Mutating an antibody Fv against a DUF2384 domain protein

A methionine near the end of a helix, just ahead of a glycine-leucine-glycine stretch, marked this site on the target, a DUF2384 domain-containing protein from Rhodanobacteraceae. The sequence used may be a single domain of that protein.

Target sequence: MREQIAFAAFSMLEERLSDFSNMLIMGLGDRTRAVWWMCMRHRNLDGRNAYQVIADGEVDRLWEVVESLCGAPEL

Starting Fv: VH: QVQLVQSGAEVKKPGSSVKVSCKASGGTVSALIIIWVRQAPGQGLEWMGRINIILGIANYAQKFQGRVTITADKSTTTAYMELSSLRSEDTAVYYCARLRLRRSRVYVDDWGQGTLVTVSS VL: DIQMTQSPSTLSASVGDRVTITCRASQSVSTYLAWYQQKPGKAPKLLIYKATNLASGVPSRFSGSGSGTEFTLTISSLQPDDFATYYCQQTYQIYVTFGQGTKLEIK

All structures and binding outcomes here were computed, and none was measured. Binder residues carry H: or L: for the heavy or light chain, target residues have no prefix, and numbering runs sequentially along each chain instead of following an antibody scheme. Each mutant was made from the best design so far, the template, and compared with it.

Swapping H:Arg103 to Phe in CDR-H3 left the Fv an equally good predicted binder. Neither the starting design nor the mutant could be placed on the target with confidence, so there were no dependable contacts by which to judge an aromatic ring against a charge. The starting design remained the template.

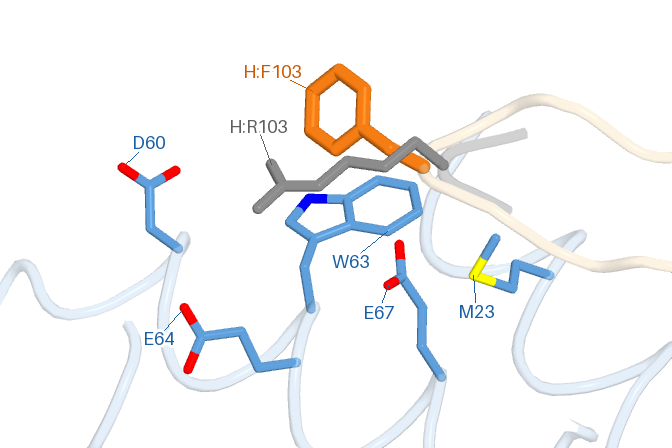
H:Arg103 to Phe, with the old side chain gray, the new one orange and target residues, including Met23, Trp63 and Glu67, blue. These views use one predicted model apiece and draw its polar contacts as dashes; some don't hold up in repeat predictions, and the text doesn't count them.

L:Ile94 to Val in CDR-L3 was flagged as probably tighter than the template. The Fv now settled into a defined position, with the valine against Ile25, Met26 and Gly29. Valine keeps the branching of isoleucine but is a carbon shorter, which may have let the loop sit closer to the end of this helix. The mutation was carried forward.

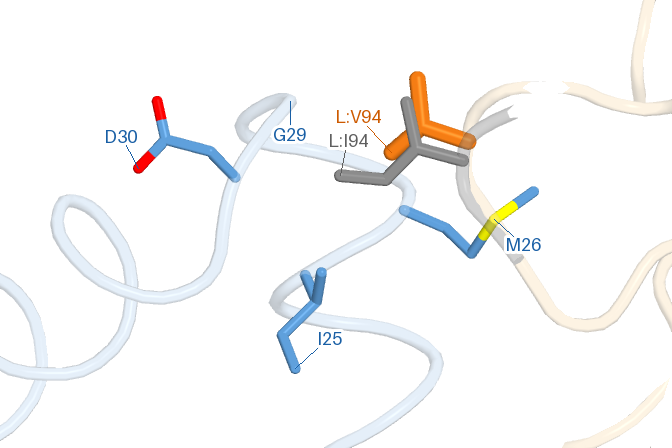
L:Ile94 to Val beside Ile25, Met26, Gly29 and Asp30.

Relative to the new template, L:Tyr92 to Arg was predicted to bind about the same. The tyrosine had hydrogen-bonded to Asn22 through its backbone, whereas the arginine only brushed Asn22 and Met26. Since the old contact came from the main chain, the ring itself probably contributed little. The tyrosine stayed.

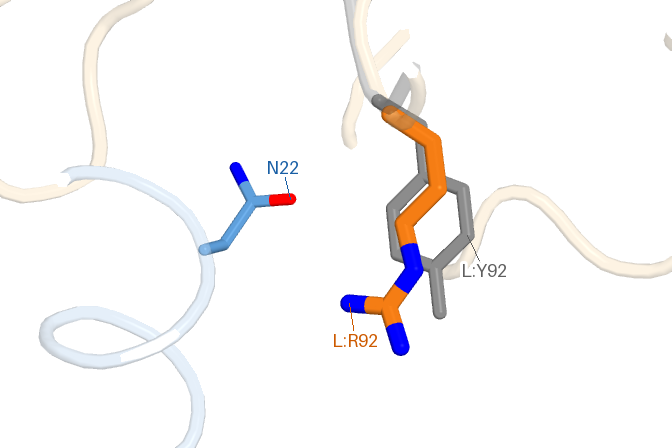
L:Tyr92 to Arg, shown with Asn22.

With H:Leu99 changed to Pro in CDR-H3, the computed affinity was lower. The leucine had only grazed Met26, yet with proline the complex no longer had a reliable arrangement. So small a contact hardly explained that. More likely proline, which restricts the backbone and lacks an amide hydrogen, disturbed the shape of the loop. It was discarded.

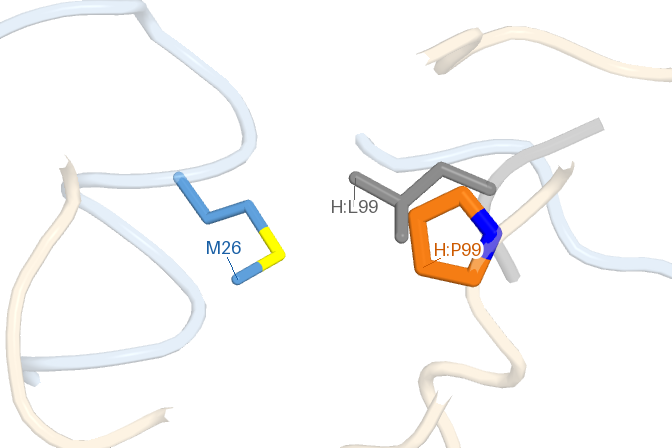
H:Leu99 to Pro, shown with Met26.

Swapping H:Leu99 to Tyr left predicted binding about where it was. The ring rested against Met26 more fully than the leucine had, but H:Ser104 lost its packing with Asp19 and L:Tyr32 its packing with Asn22. The gain and the losses may have cancelled, and the template kept its leucine.

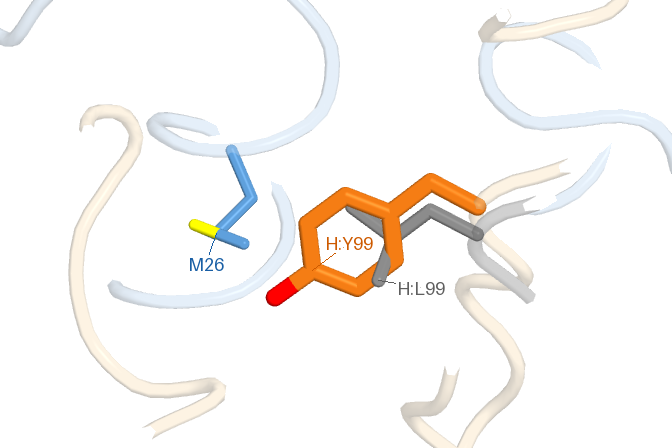
H:Leu99 to Tyr, shown with Met26.

H:Ala31 to Pro in CDR-H1 came out as probably indistinguishable from the template in the prediction. The alanine had lain against Gly71, while the proline made no lasting contact with the target. That bit of packing was apparently dispensable at this stage. The mutation was not kept.

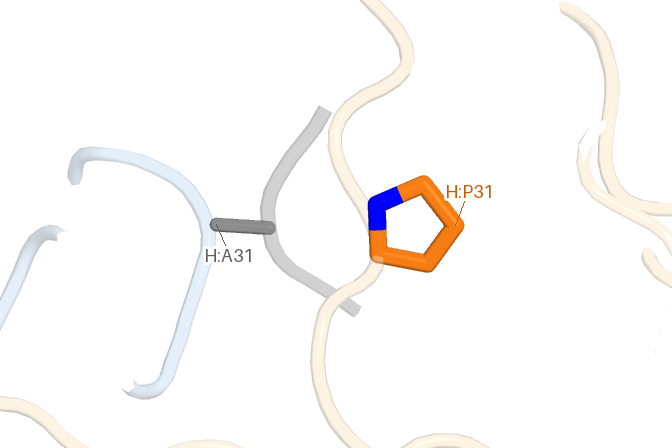
H:Ala31 to Pro, with the old binder laid onto the new pose and no target residue close enough to draw.

Relative to the template, H:Leu101 to Ile together with H:Arg102 to His was predicted to bind better. The leucine had packed against Met23 and Met26, and the isoleucine kept those partners while also reaching Cys70. The arginine had only skimmed Glu67, Pro73, Glu74 and Leu75, whereas the histidine hydrogen-bonded to Glu67, although the backbone of H:Arg103 lost its own bond to that residue. A better fit among the sulfur-containing side chains and a shorter, less mobile polar group were both plausible reasons, but neither mutation was tested alone. Both went into the template.

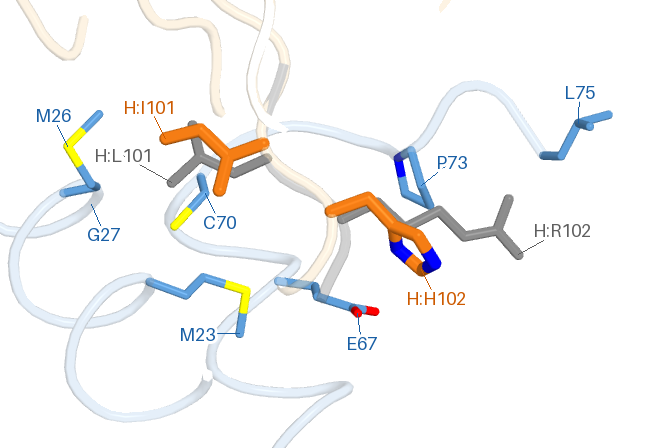
H:Leu101 to Ile and H:Arg102 to His among target residues including Met23, Met26, Glu67 and Cys70.

The mutant combining H:Leu99 to His and H:Arg100 to Phe had a lower modelled affinity. The leucine had lightly touched Met26 and Cys70, and the histidine retained only the touch on Met26. The arginine had brushed Pro73 and Glu74, while the phenylalanine just reached Ala72. H:His102 gained packing against Glu67. Removing a positive charge near Glu74 or putting a polar ring beside a methionine could each have cost something. The pair was dropped.

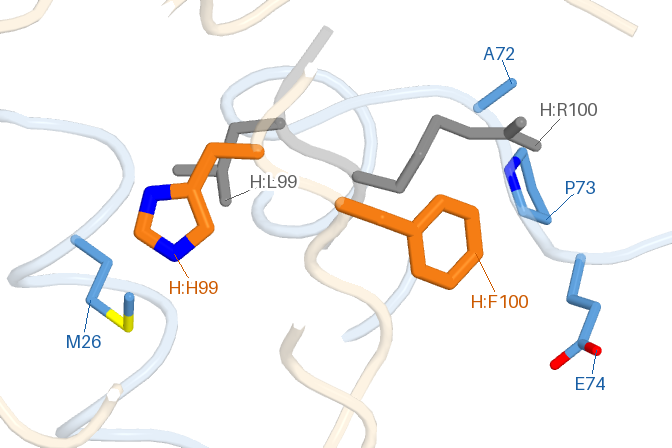
H:Leu99 to His and H:Arg100 to Phe with Met26, Ala72, Pro73 and Glu74.

Swapping H:Asn52 to Gln in CDR-H2 and L:Tyr32 to Phe in CDR-L1 left a weaker predicted binder. The asparagine had hydrogen-bonded to the backbone of Gly27 and Leu69, bridging separate helices, but the longer glutamine held only Leu69. The phenylalanine still lay against Asn22 but lacked the hydroxyl to bond to Asp19. A new bond from H:Arg98 to the Gly71 backbone evidently did not compensate. Either loss could have been responsible, and neither mutation was kept.

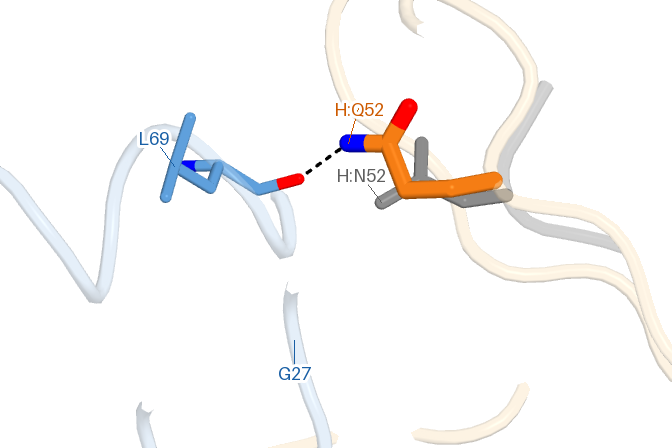
H:Asn52 to Gln with Gly27 and Leu69.

H:Ile54 to Lys in CDR-H2 was predicted to be tighter than the template. The isoleucine had found no stable partner, whereas the lysine hydrogen-bonded to the backbone of Ser68. Elsewhere, H:Arg100 formed a salt bridge with Glu74. Ser68 lay near the C-terminal end of a helix, where free carbonyls tend to welcome a positive charge, and that may be why a long amine suited the spot. The lysine was carried forward.

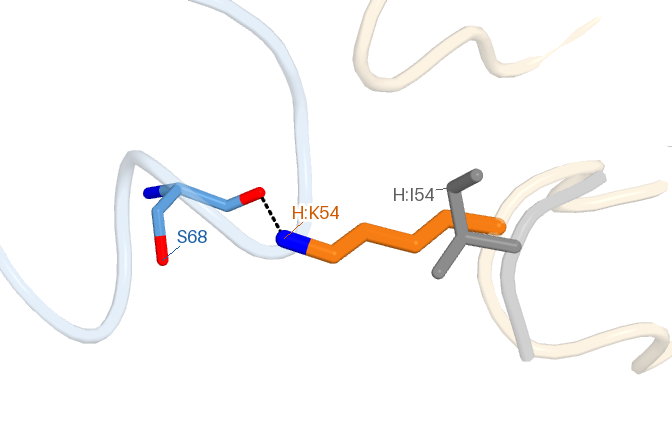
H:Ile54 to Lys beside Ser68.

Relative to that template, H:Thr28 to Asn in CDR-H1 was expected to bind about the same. The threonine had packed against Ala72, and the asparagine made only glancing contact there. This suggested a peripheral position with little riding on it. The threonine stayed.

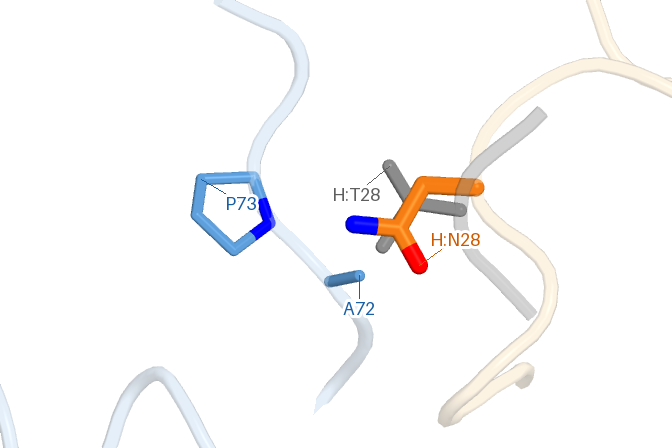
H:Thr28 to Asn with Ala72 and Pro73.

For L:Ala55 to Lys in CDR-L2, the computed affinity was seemingly unchanged. Neither residue made a persistent contact with the target, so the added charge presumably had nothing to act on. The mutation was set aside.

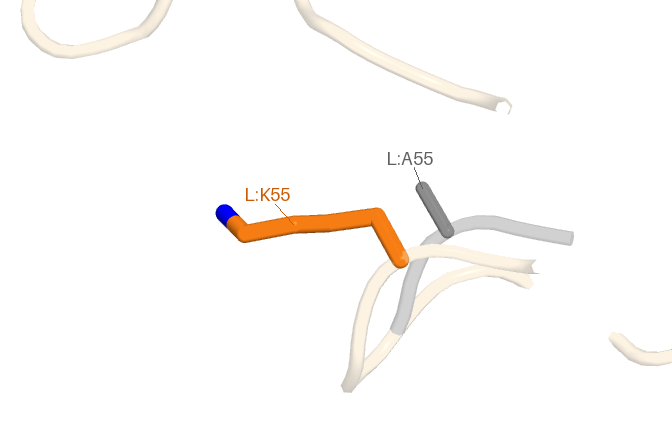
L:Ala55 to Lys, with no target residue near enough to be drawn.

Swapping H:Tyr107 to Phe in CDR-H3 gave an equally good binder in the model. The tyrosine had not engaged the target consistently, while the phenylalanine leaned on Glu74. A nonpolar ring offers little to a carboxylate, which may explain why the new contact brought no clear gain. The template was unchanged.

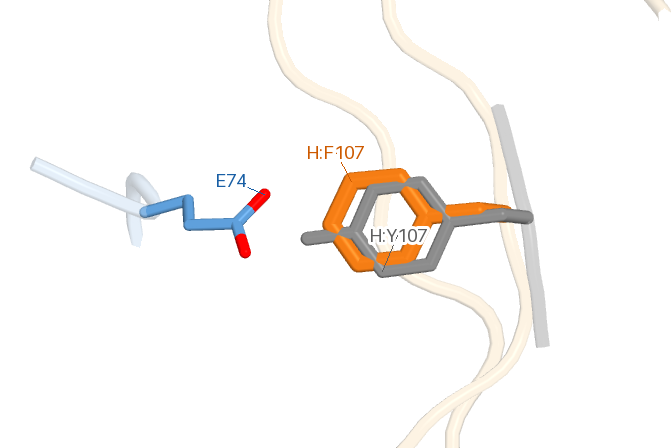
H:Tyr107 to Phe beside Glu74.

H:Val106 to Thr with L:Gln93 to Thr came out as probably tighter in the prediction. At H:106, the valine's packing against Met26 dwindled to a light touch. At L:93, the old and new residues alike only grazed Met26, and neighbouring L:Val94 lost its packing with Ile25. These contacts did not explain the improvement, and neither threonine could be credited alone. Both joined the template.

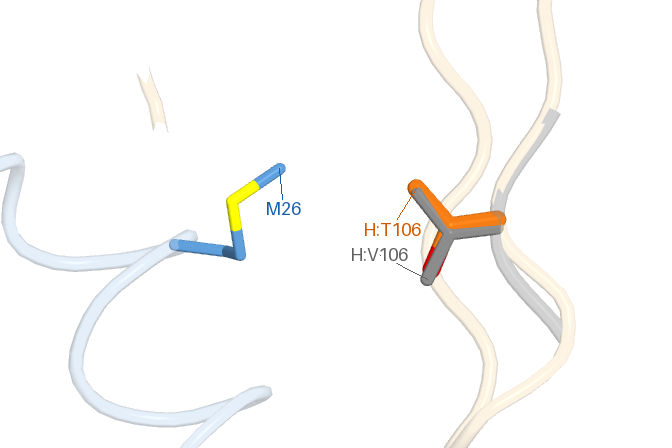
H:Val106 to Thr, shown with Met26.

Relative to this template, H:Asn52 to Phe with H:Gly56 to Asp was predicted to bind worse. The phenylalanine lay against Gly27 and Cys70 but could not make the asparagine's hydrogen bonds to Gly27 and Leu69. Position H:56 had no regular contact before or after. The surroundings shifted too: H:Ala31 gained packing with Cys70, H:Arg50 bonded to the Gly27 backbone and H:Ile101 made a main-chain bond with Ala72, while H:Ile33 lost Cys70 and H:Lys54 lost Ser68. A bulky ring in place of the polar bridge seemed the likely cause, though the aspartate could not be excluded. Both were dropped.

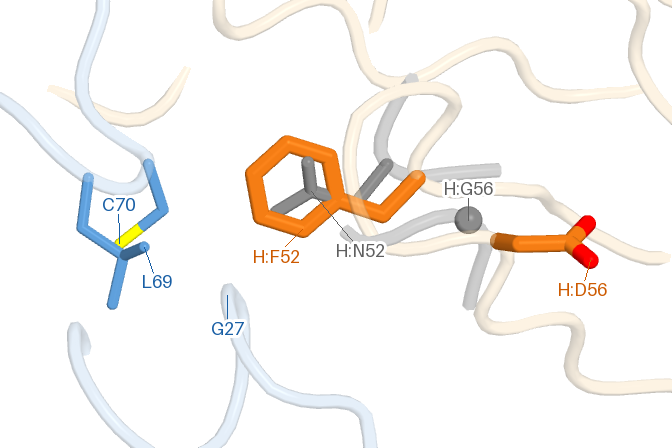
H:Asn52 to Phe and H:Gly56 to Asp with Gly27, Leu69 and Cys70.

The modelled affinity of the mutant carrying H:Ile57 to Trp and H:His102 to Asn was lower than the template's. The isoleucine had rested on Leu28 and Arg33, and the tryptophan kept only Arg33. The histidine had by now settled against Pro73, and the asparagine packed against both Pro73 and Glu67. H:Arg103 gained a salt bridge with Asp60 and a bond from its backbone to Glu67, and L:Tyr92 gained packing with Asn22, while H:Ser104 lost Asp19. Perhaps the contacts with Leu28 or Asp19 outweighed these additions, but the structure gave no clear answer. The pair was not kept.

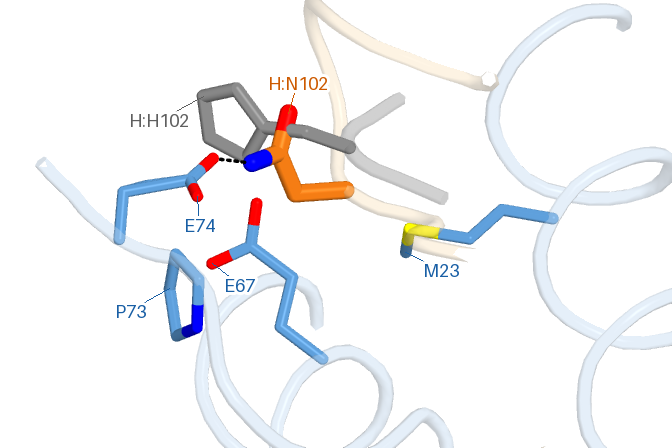
H:His102 to Asn with Met23, Glu67, Pro73 and Glu74.

Swapping H:Leu32 to Ile and H:Asn52 to Thr left the Fv a weaker predicted binder. The leucine had made no sustained contact, and the isoleucine just touched Gly71. The threonine bonded to the backbone of Gly27 but not Leu69, the reverse of what glutamine had done. L:Val94 regained Ile25, while H:Arg100 lost its salt bridge with Glu74. The broken bridge between helices again offered a reasonable explanation, possibly along with the lost ion pair. The template stood.

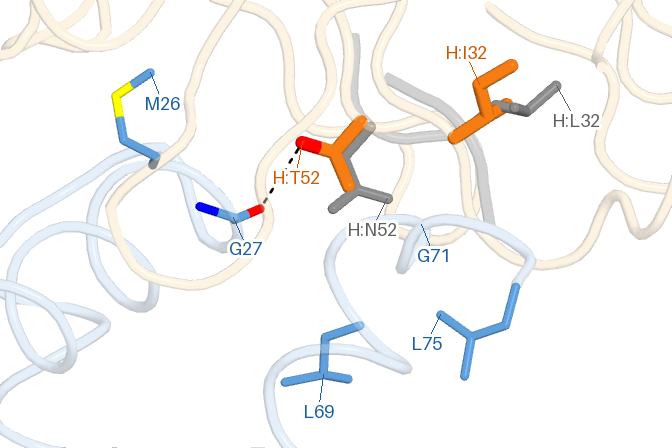
H:Asn52 to Thr and H:Leu32 to Ile with target residues including Gly27, Leu69 and Gly71.

The best design overall therefore carried L:Ile94 to Val, H:Leu101 to Ile, H:Arg102 to His, H:Ile54 to Lys, H:Val106 to Thr and L:Gln93 to Thr. It was predicted to bind far better than the starting Fv, and its interface was modelled with confidence.

Final Fv: VH: QVQLVQSGAEVKKPGSSVKVSCKASGGTVSALIIIWVRQAPGQGLEWMGRINIKLGIANYAQKFQGRVTITADKSTTTAYMELSSLRSEDTAVYYCARLRIHRSRTYVDDWGQGTLVTVSS VL: DIQMTQSPSTLSASVGDRVTITCRASQSVSTYLAWYQQKPGKAPKLLIYKATNLASGVPSRFSGSGSGTEFTLTISSLQPDDFATYYCQQTYTVYVTFGQGTKLEIK

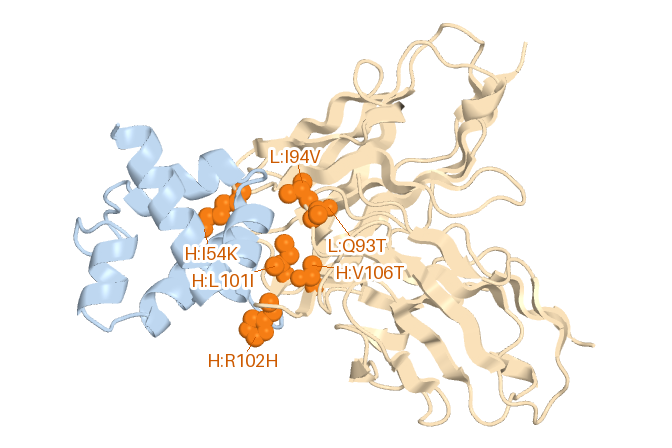
The whole final complex, with the target pale blue, the binder pale orange and the side chains that differ from the start as orange spheres.

The predictions favored compact, branched hydrophobic side chains around Met26 and Cys70. H:Ile101 covered Met23, Met26 and Cys70, H:Ile33 met Cys70, H:Ile57 lay on Leu28 and Arg33, and L:Val94, an improvement on its own, sat against Met26 and Gly29. The threonines at H:106 and L:93 were favored as a pair, for no evident structural reason.

They also favored hydrogen-bond donors facing the target's exposed backbone. H:Asn52 spanned Gly27 and Leu69, and H:Lys54, also beneficial alone, reached Ser68. H:Arg50 bonded to the main chain of Met26, H:Asn59 to that of Gly29 and H:Arg98 to that of Ala72, while H:Ala31 paired its backbone with Gly71. The acidic residues took charged or polar partners: H:Arg100 for Glu74, H:Arg103 for Glu67 and L:Tyr32 for Asp19. Packing of H:Arg103 on Trp63, H:His102 on Pro73 and H:Ser104 on Asp19 rounded out the interface, along with contacts from L:Tyr32 and the L:Tyr92 backbone to Asn22.

The predictions argued against proline at H:99 and against replacing H:Asn52, where longer, shorter and aromatic residues all fared worse, though always alongside another mutation. With the same caveat, they disfavored removing the charge of H:Arg100 or the hydroxyl of L:Tyr32, and putting tryptophan at H:57. No mutant that introduced phenylalanine, tyrosine or tryptophan improved predicted binding, and the models preferred modest aliphatic packing surrounded by donors of the length needed to reach the target's backbone.